This site on ribosomal protein uS10 from Borrelia duttonii poses a mixed chemical problem. An exposed strand offers backbone hydrogen bonds and acidic side chains, flanked by methionine-bearing and aromatic patches, so a binder has to cover nonpolar surface while accommodating charge. The binder here was an antibody Fv. All structures and binding outcomes were computed, and none was measured.

Target sequence: MITKDKIRVRLFSFDVKILDQSAESIVRAVQKSKAQIKGPIPLPTKIKKYTVLRSPHVNKKSREQFEMRTHKRLIDILEPTSALMDSLMKLELPAGVEVDIKQ

Starting design: VH: EVQLVESGGGLVKPGGSLRLSCAASGFTIRYKYMHWVRQTPEKRLEWVATINPGSGKTYFPDSVKGRFTISRDNAKNSLYLQMNSLRAEDTAVYYCARQRRIISRGGVFGLDVWGQGTTVTVSS VL: DIVMTQTPLSLSVTPGQPASISCKSSQRVVLSNGLNFLNWYLQKPGQSPQLLIYYALVRASGVPDRFSGSGSGTDFTLKISRVEAEDVGVYYCMQGFQYPLTFGGGTKVEIK

Predicted complex (target, then binder):
Amino acid sequence: MITKDKIRVRLFSFDVKILDQSAESIVRAVQKSKAQIKGPIPLPTKIKKYTVLRSPHVNKKSREQFEMRTHKRLIDILEPTSALMDSLMKLELPAGVEVDIKQ
Amino acid sequence: EVQLVESGGGLVKPGGSLRLSCAASGFTIRYKYMHWVRQTPEKRLEWVATINPGSGKTYFPDSVKGRFTISRDNAKNSLYLQMNSLRAEDTAVYYCARQRRIISRGGVFGLDVWGQGTTVTVSS
Amino acid sequence: DIVMTQTPLSLSVTPGQPASISCKSSQRVVLSNGLNFLNWYLQKPGQSPQLLIYYALVRASGVPDRFSGSGSGTDFTLKISRVEAEDVGVYYCMQGFQYPLTFGGGTKVEIK
């Protein structure tokens, strides 16, 4: 009976605006339940670079590079009830927000 | 280390039943979409079941709907597949798999952890 | 059901040469925000499948940058810029856009 005191929620999106809206929605839901909350805390942005060939026969001249930036937020919920966690699983967030929950 | 380990496969006659187990370690299945995927002798991959975190809502293709059930035991950190009314075409290696993350408004992307598989053979 | 069609069925590649695998879906597998629910998996001989690419483009953790994904909507490609001996196996695409989840038929990659 040791780690049930804290649930760690990580939010991810390529779009910082919907990420922050989603973090706010989670915070509001937790505050309604009167559970204690820490965050949202911004975590380092993960940047992945990709090279895309425009032609299979030409490599350097037709190469394009782009980045995918994954923005992250961390929310810790202290002593959440199962009912709170179930309601958070049902919460409707903007499309394209990824959620990872760790106990 | 994150790991999934399947068990419970074996030889069964048509019409029989088997229950597969999947023990998870290094993470809790409670907050993950969990799936069963099978690989036929012809090496085709077929999705056979999904269970949602929290709600426990389940999904199946028509080929197994009504015959298979998926469940989890959060206290044992284990996933199960109950297979009833087995047919020869259910012969396969059965994998449990973890979905990488939850995405808002549906979709499944990235089965990032797979078990080693357990073999089910349905033959007379 | 969304049918996923992979071509070719097999490839025999000289080490160090590029390889390209096509996956076509019978319906669009892209959200309105541009996210393609197309995954690539590699199954090495004697192993279970492992995630290679998700969202059509994004390499999973630990996947070398010689692997790249491209495409949108219904047409997707996996490229290996320089094939190595450890890349041998069967490659599968999968759509996660809607139930039932469906896989391509697989592409076997061998070293010549």

Binder residues are marked HC (heavy chain) or LC (light chain), and unmarked residues belong to the target. Numbering runs sequentially along each chain.

In the starting model, CDR-H3 lay along the strand, where HC Ile102 paired with the Val99 backbone and HC Arg100 and HC Arg101 formed salt bridges with Glu98. CDR-H1 and CDR-H2 reached the helical Met85 and Met89, while the light chain covered Phe14 and the surface around Met68. Each variant was built on and compared with the best design so far, called the reference.

## Variant 1

The edits were HC Tyr31Trp + LC Leu57Phe + LC Val58Ile. The tyrosine had touched Ile7, Met85, Ile101 and Gln103; the leucine, Phe66; and the valine, Lys48, Tyr50 and Met68. Binding was expected to be stronger than the starting design's, and this became the reference.

The tryptophan kept Met85 and Ile101 and hydrogen-bonded to Gln103, the phenylalanine met Tyr50 and Met68, and the isoleucine reached Phe14. Either the new bond or the repacking may have helped.

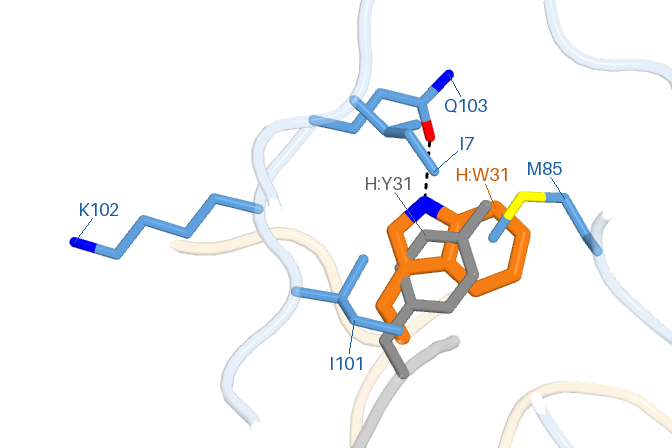
HC Tyr31Trp, with the old side chain gray and the new one orange, is shown among target Ile7, Met85, Ile101 and Gln103 in blue. Here and below, any dashes link polar atoms that lie close in one sampled model; only those that persist from model to model count as bonds in the text.

## Variant 2

HC Lys32Asn + LC Leu35Trp + LC Tyr55Arg replaced a lysine paired with Asp100 and two residues against Phe14, the tyrosine also hydrogen-bonding to Glu98. Due to these edits, the predicted interaction was severely undermined. No reliable pose emerged, so disruption of those contacts was only a plausible cause.

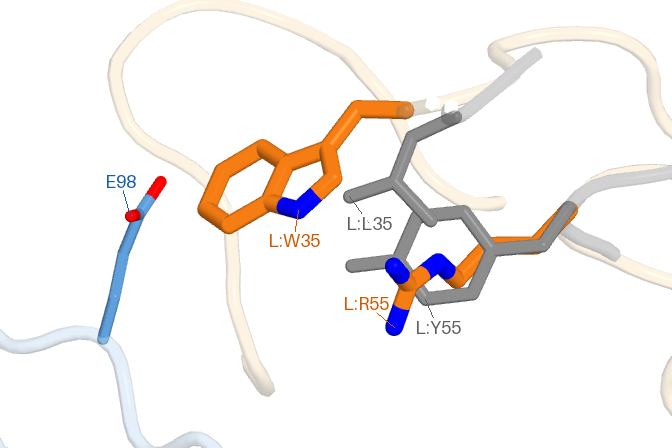
LC Leu35Trp + LC Tyr55Arg are shown with Glu98, the old binder overlaid on the new pose.

## Variant 3

HC Arg101Trp + HC Ser104Pro + HC Phe109Thr altered CDR-H3. The arginine had rested on Phe12 and paired with Glu98, the serine had bonded to the Pro94 and Val97 backbone, and the phenylalanine had no stable contact. The computed binding verdict: greatly worsened. The complex could not be placed confidently, though losing both a positive charge and hydrogen-bond donors probably mattered.

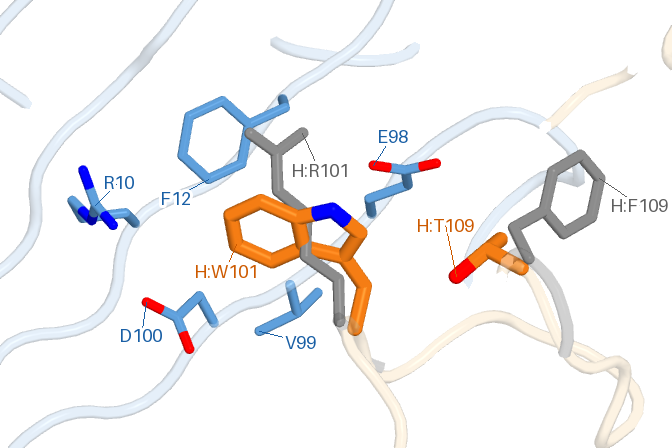
HC Arg101Trp + HC Phe109Thr are shown with Phe12, Glu98 and Asp100.

## Variant 4

HC Ile102Tyr + HC Ile103Tyr + HC Ser104Val changed consecutive residues. The first had lain against Met89, Val99 and Ile101, the second had grazed Val97 and Glu98, and the serine had touched Leu93 alongside its backbone bonds. The edits sharply lowered predicted affinity.

Backbone pairing survived and HC Tyr103 reached Ala95 and Gly96, but HC Tyr102 lost Ile101 and the serine's side-chain bonds disappeared. HC Arg101 also approached Arg10, possibly adding repulsion.

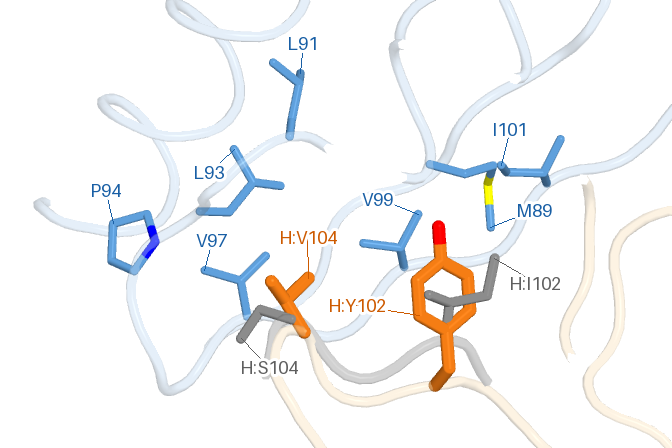
HC Ile102Tyr + HC Ser104Val are shown with Met89, Leu93, Val97 and Val99.

## Variant 5

HC Trp31Phe + HC Ser104Pro + LC Tyr99Pro replaced the Gln103 partner, the backbone-binding serine and a tyrosine without lasting contact. Placed in the reference, they shifted modelled binding unfavorably.

The phenylalanine covered Ile7, Met85, Ile101 and Gln103, and HC Pro104 touched Leu93, but neither formed hydrogen bonds. Those losses, with reduced light-chain coverage of Phe14, likely outweighed contacts gained elsewhere.

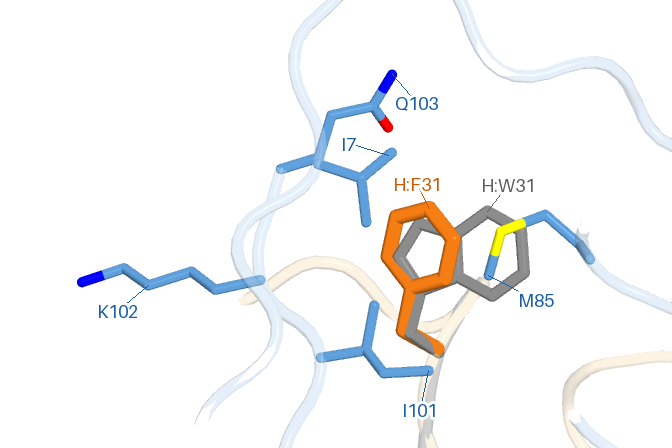
HC Trp31Phe is shown with Ile7, Met85, Ile101 and Gln103.

## Variant 6

HC Pro53Trp + HC Ile102Asp + LC Arg59Ala changed a proline on Met89, the strand-pairing isoleucine and an arginine whose backbone bonded to Lys48. Binding was expected to be weaker than the reference's.

The pose shifted. Although the tryptophan reached Leu88, Met89 and Ile101, the aspartate sat beside Glu98, and HC Lys32 and HC Arg101 lost their salt bridges. A carboxylate probably suited neither the nonpolar patch nor its acidic neighbors.

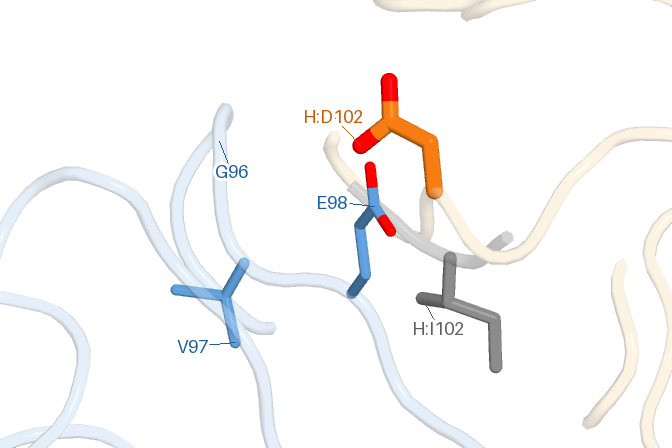
HC Ile102Asp is shown with Gly96, Val97 and Glu98, the old binder overlaid on the new pose.

## Variant 7

In HC Asn52Ser + HC Ile103Thr + HC Gly107Tyr, only the isoleucine had been touching the target, lightly, at Val97 and Glu98. Due to these edits, the predicted interaction was reinforced, and all were carried forward.

None of the new residues made a firm contact, and HC Ser104 lost hydrogen bonds. The contacts did not explain the gain.

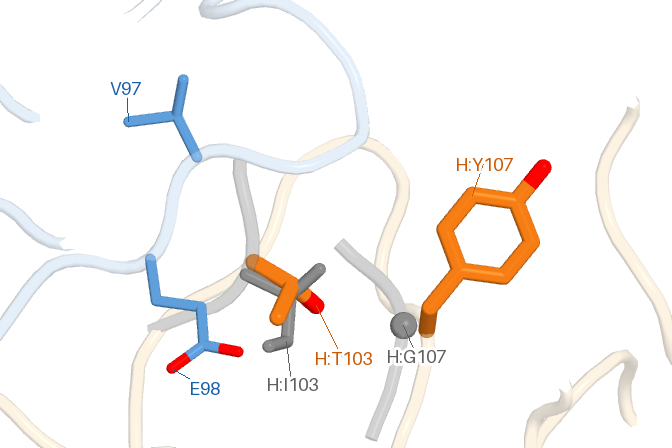
HC Ile103Thr + HC Gly107Tyr are shown with Val97 and Glu98.

## Variant 8

HC Arg101Trp + HC Ser104Gln + HC Phe109Arg replaced the arginine on Phe12 and Glu98, a serine now skimming Leu93 to Ala95, and a phenylalanine now against Glu98. The modelled binding verdict: worsened.

The tryptophan kept Phe12, the glutamine bonded to the Ala95 backbone, and HC Arg109 paired with Glu98, while HC Arg100 switched to Asp100. The new salt bridge may have only partly compensated Glu98 for its two former partners.

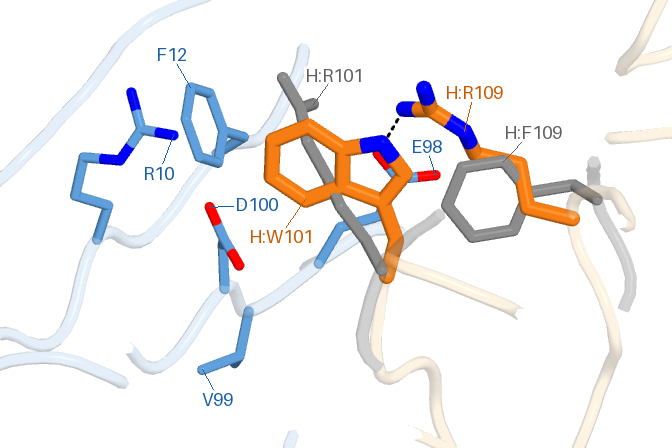
HC Arg101Trp + HC Phe109Arg are shown with Arg10, Phe12, Glu98 and Asp100.

## Variant 9

HC Arg101Trp + HC Tyr107Gln + LC Tyr99Phe changed the same arginine and two tyrosines lacking steady contacts. Together they lowered predicted affinity greatly. The pose was uncertain, but the arginine, as the only direct contact removed, was the likeliest cause.

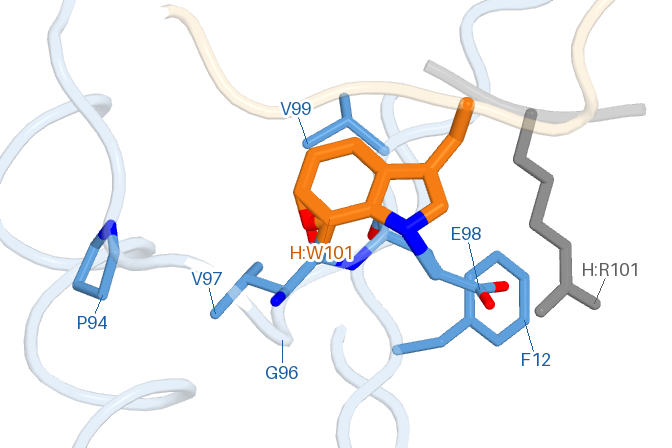
HC Arg101Trp is shown with Phe12, Val97 and Glu98.

## Variant 10

HC Trp31Met + HC Arg101Asn + LC Phe57Met spanned the site. The tryptophan had engaged Met85, Met89, Ile101 and Gln103; the arginine, Phe12 and Glu98; and the phenylalanine, Tyr50 and Met68. Introduced into the reference, the edits shifted computed binding very unfavorably. Without a dependable pose, the loss could not be traced to particular contacts.

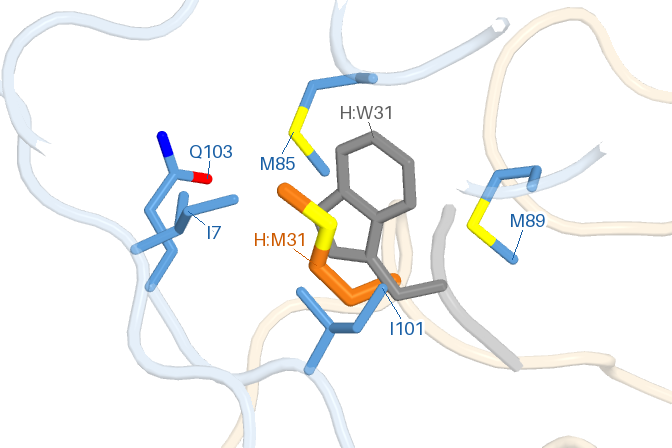
HC Trp31Met is shown with Met85, Met89, Ile101 and Gln103.

## Variant 11

HC Trp31Ile + HC Ser104Trp + LC Ile58Met replaced that tryptophan, the serine near Leu93 and an isoleucine on Phe14. Expected binding was far weaker than the reference's.

HC Trp104 spread across Leu88, Met89, Leu91, Leu93 and Val99, but HC Ile31 lost both methionines and its Gln103 bond, and LC Met58 exchanged Phe14 for Lys48. Extensive new packing apparently could not offset the other changes.

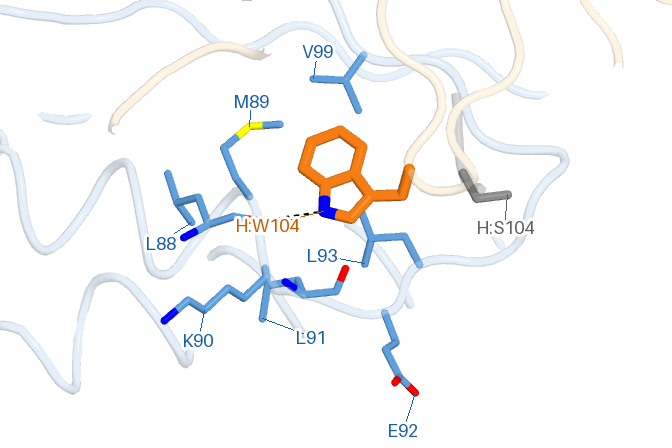
HC Ser104Trp is shown with Leu88, Met89, Leu91, Leu93 and Val99.

## Variant 12

HC Phe109Ser + LC Leu31Asp + LC Phe57Leu changed a ring against Glu98, a leucine grazing Ala95 and a ring on Tyr50 and Met68. With these edits the modelled interaction was reinforced, and the variant became the reference.

The serine hydrogen-bonded to Glu98, plausibly suiting a carboxylate better than a phenyl ring did. Both new light-chain residues made only glancing contact. Elsewhere, LC Tyr55 regained Phe14, LC Ile58 reached Lys48 and HC Ser104 bonded to the Ala95 backbone, so the benefit may have been shared.

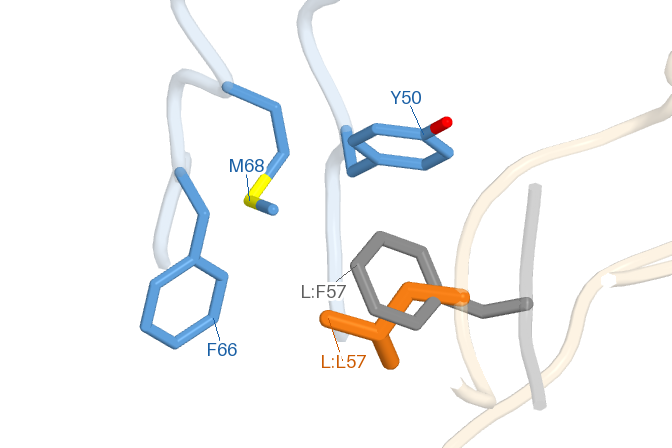
LC Phe57Leu is shown with Tyr50, Phe66 and Met68.

## Variant 13

HC Trp31Phe + HC Ile102Leu + LC Ile58Val altered the Gln103 partner, the residue on Val99 and Ile101, and the residue on Phe14, Lys48 and Met68. The predicted binding verdict: worsened.

The leucine preserved its predecessor's contacts. The phenylalanine kept the packing but could not hydrogen-bond to Gln103, and both LC Val58 and LC Tyr55 lost Phe14. Similar losses in variant 5 suggested that these contacts mattered.

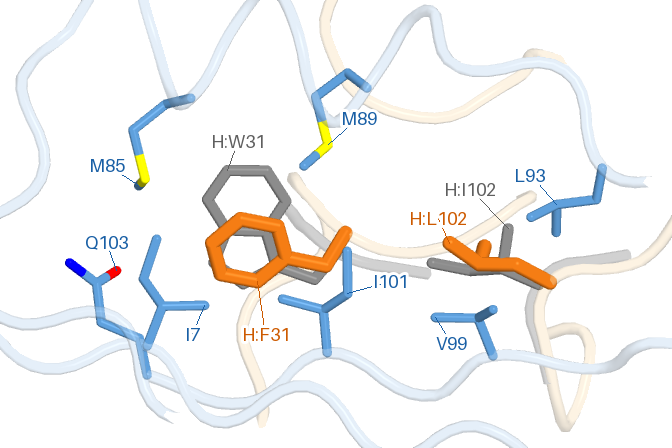
HC Trp31Phe + HC Ile102Leu are shown with Met85, Met89, Val99, Ile101 and Gln103.

## Variant 14

HC Arg101Trp + HC Ile102Phe + HC Ser104Phe put aromatics where the binder had engaged Phe12 and Glu98, Val99 and Ile101, and the backbone from Leu93 to Ala95. This lowered computed affinity steeply. No trustworthy pose resulted, leaving crowding and lost polar bonds as conjectures.

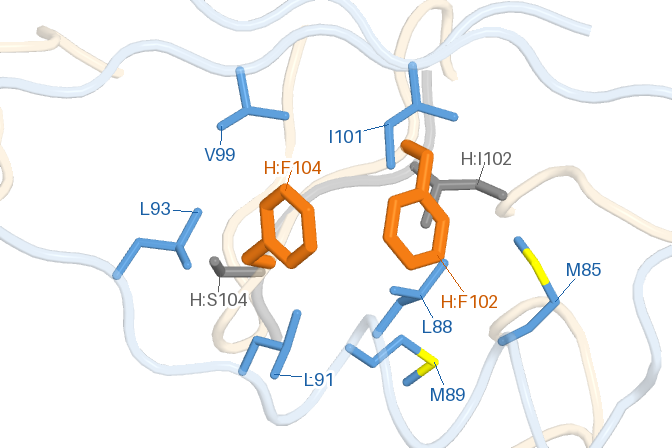
HC Ile102Phe + HC Ser104Phe are shown with Met89, Leu93 and Val99, the old binder overlaid on the new pose.

## Variant 15

HC Arg101Trp + LC Leu57Met + LC Ile58Val replaced the arginine paired with Glu98, a leucine brushing Tyr50 and Met68, and the isoleucine on Phe14, Lys48 and Met68. Placed in the reference, they shifted predicted binding strongly for the worse.

The methionine met Phe66 and Met68, and the valine lost Phe14. The tryptophan covered Phe12 and Glu98 through Asp100, suggesting that packing was a poor substitute for the salt bridge.

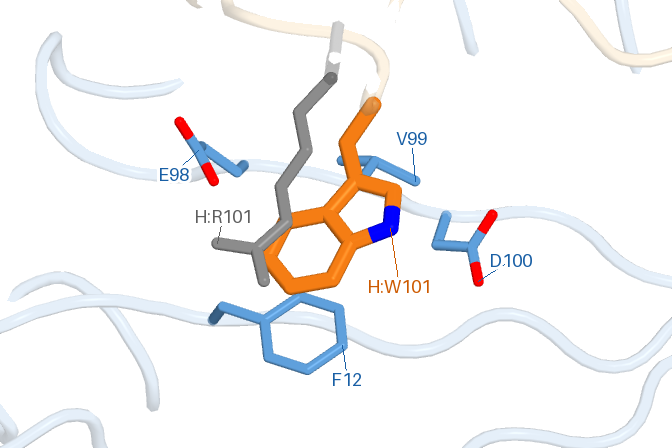
HC Arg101Trp is shown with Phe12, Glu98, Val99 and Asp100.

## Variant 16

HC Trp31Asn + HC Tyr107Leu + LC Asn33Val changed the tryptophan spanning both helical methionines, Ile101 and Gln103, a tyrosine grazing Ala95, and an asparagine bonded to the Ala95 backbone. Binding was expected to be on par with the reference, which was retained.

HC Asn31 gave up the methionines but kept Ile101 and the Gln103 hydrogen bond. The valine touched Ala95, the leucine had no stable partner, and HC Arg30 gained a salt bridge with Asp86. Hydrogen bonding may have mattered more than bulk at HC 31, although that bridge could have masked a loss.

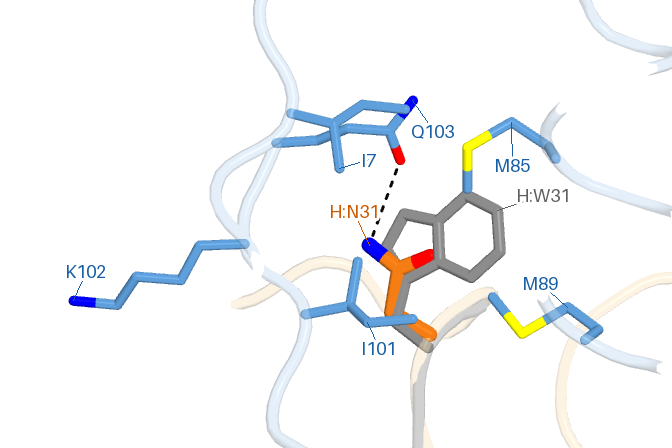
HC Trp31Asn is shown with Met85, Met89, Ile101 and Gln103.

## The resulting design

Variant 12 was the best overall, with predicted binding far stronger than at the start. It carried HC Tyr31Trp + HC Asn52Ser + HC Ile103Thr + HC Gly107Tyr + HC Phe109Ser + LC Leu31Asp + LC Val58Ile, with LC 57 restored to leucine.

Final design: VH: EVQLVESGGGLVKPGGSLRLSCAASGFTIRWKYMHWVRQTPEKRLEWVATISPGSGKTYFPDSVKGRFTISRDNAKNSLYLQMNSLRAEDTAVYYCARQRRITSRGYVSGLDVWGQGTTVTVSS VL: DIVMTQTPLSLSVTPGQPASISCKSSQRVVDSNGLNFLNWYLQKPGQSPQLLIYYALIRASGVPDRFSGSGSGTDFTLKISRVEAEDVGVYYCMQGFQYPLTFGGGTKVEIK

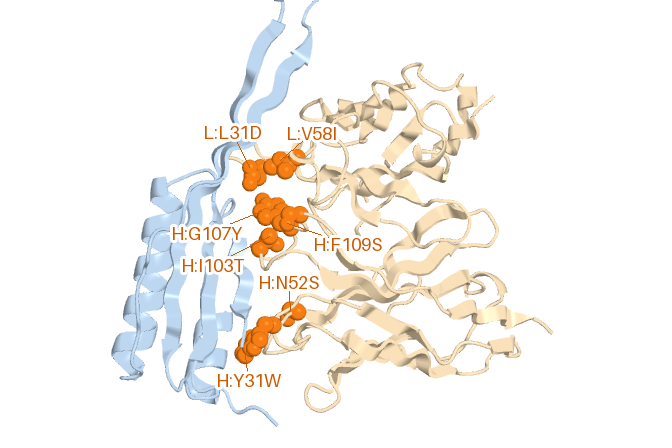
The whole complex is shown with the target pale blue, the binder pale orange and side chains differing from the start as orange spheres.

## What the target wanted

Because edits always came in groups, preferences at single positions remained inferences. The predictions favored cationic and hydroxyl partners for the acidic strand: HC Arg100, HC Arg101, HC Ser109 and LC Tyr55 around Glu98, and HC Lys32 at Asp100. They also favored aliphatic HC Ile102 paired with Val99, and small, polar HC Ser104 against the loop backbone.

On the flanks, they favored a side chain at HC 31 that touched Ile101 and hydrogen-bonded to Gln103, as tryptophan and asparagine did, and nonpolar cover for Phe14 from LC Leu35, LC Tyr55 and LC Ile58. An aromatic at LC 57 appeared dispensable.

The predictions argued against replacing HC Arg101 or HC Ser104, since every variant that did so fared worse, and against an acid or aromatic at HC 102. Extra packing at the expense of these residues never improved predicted binding.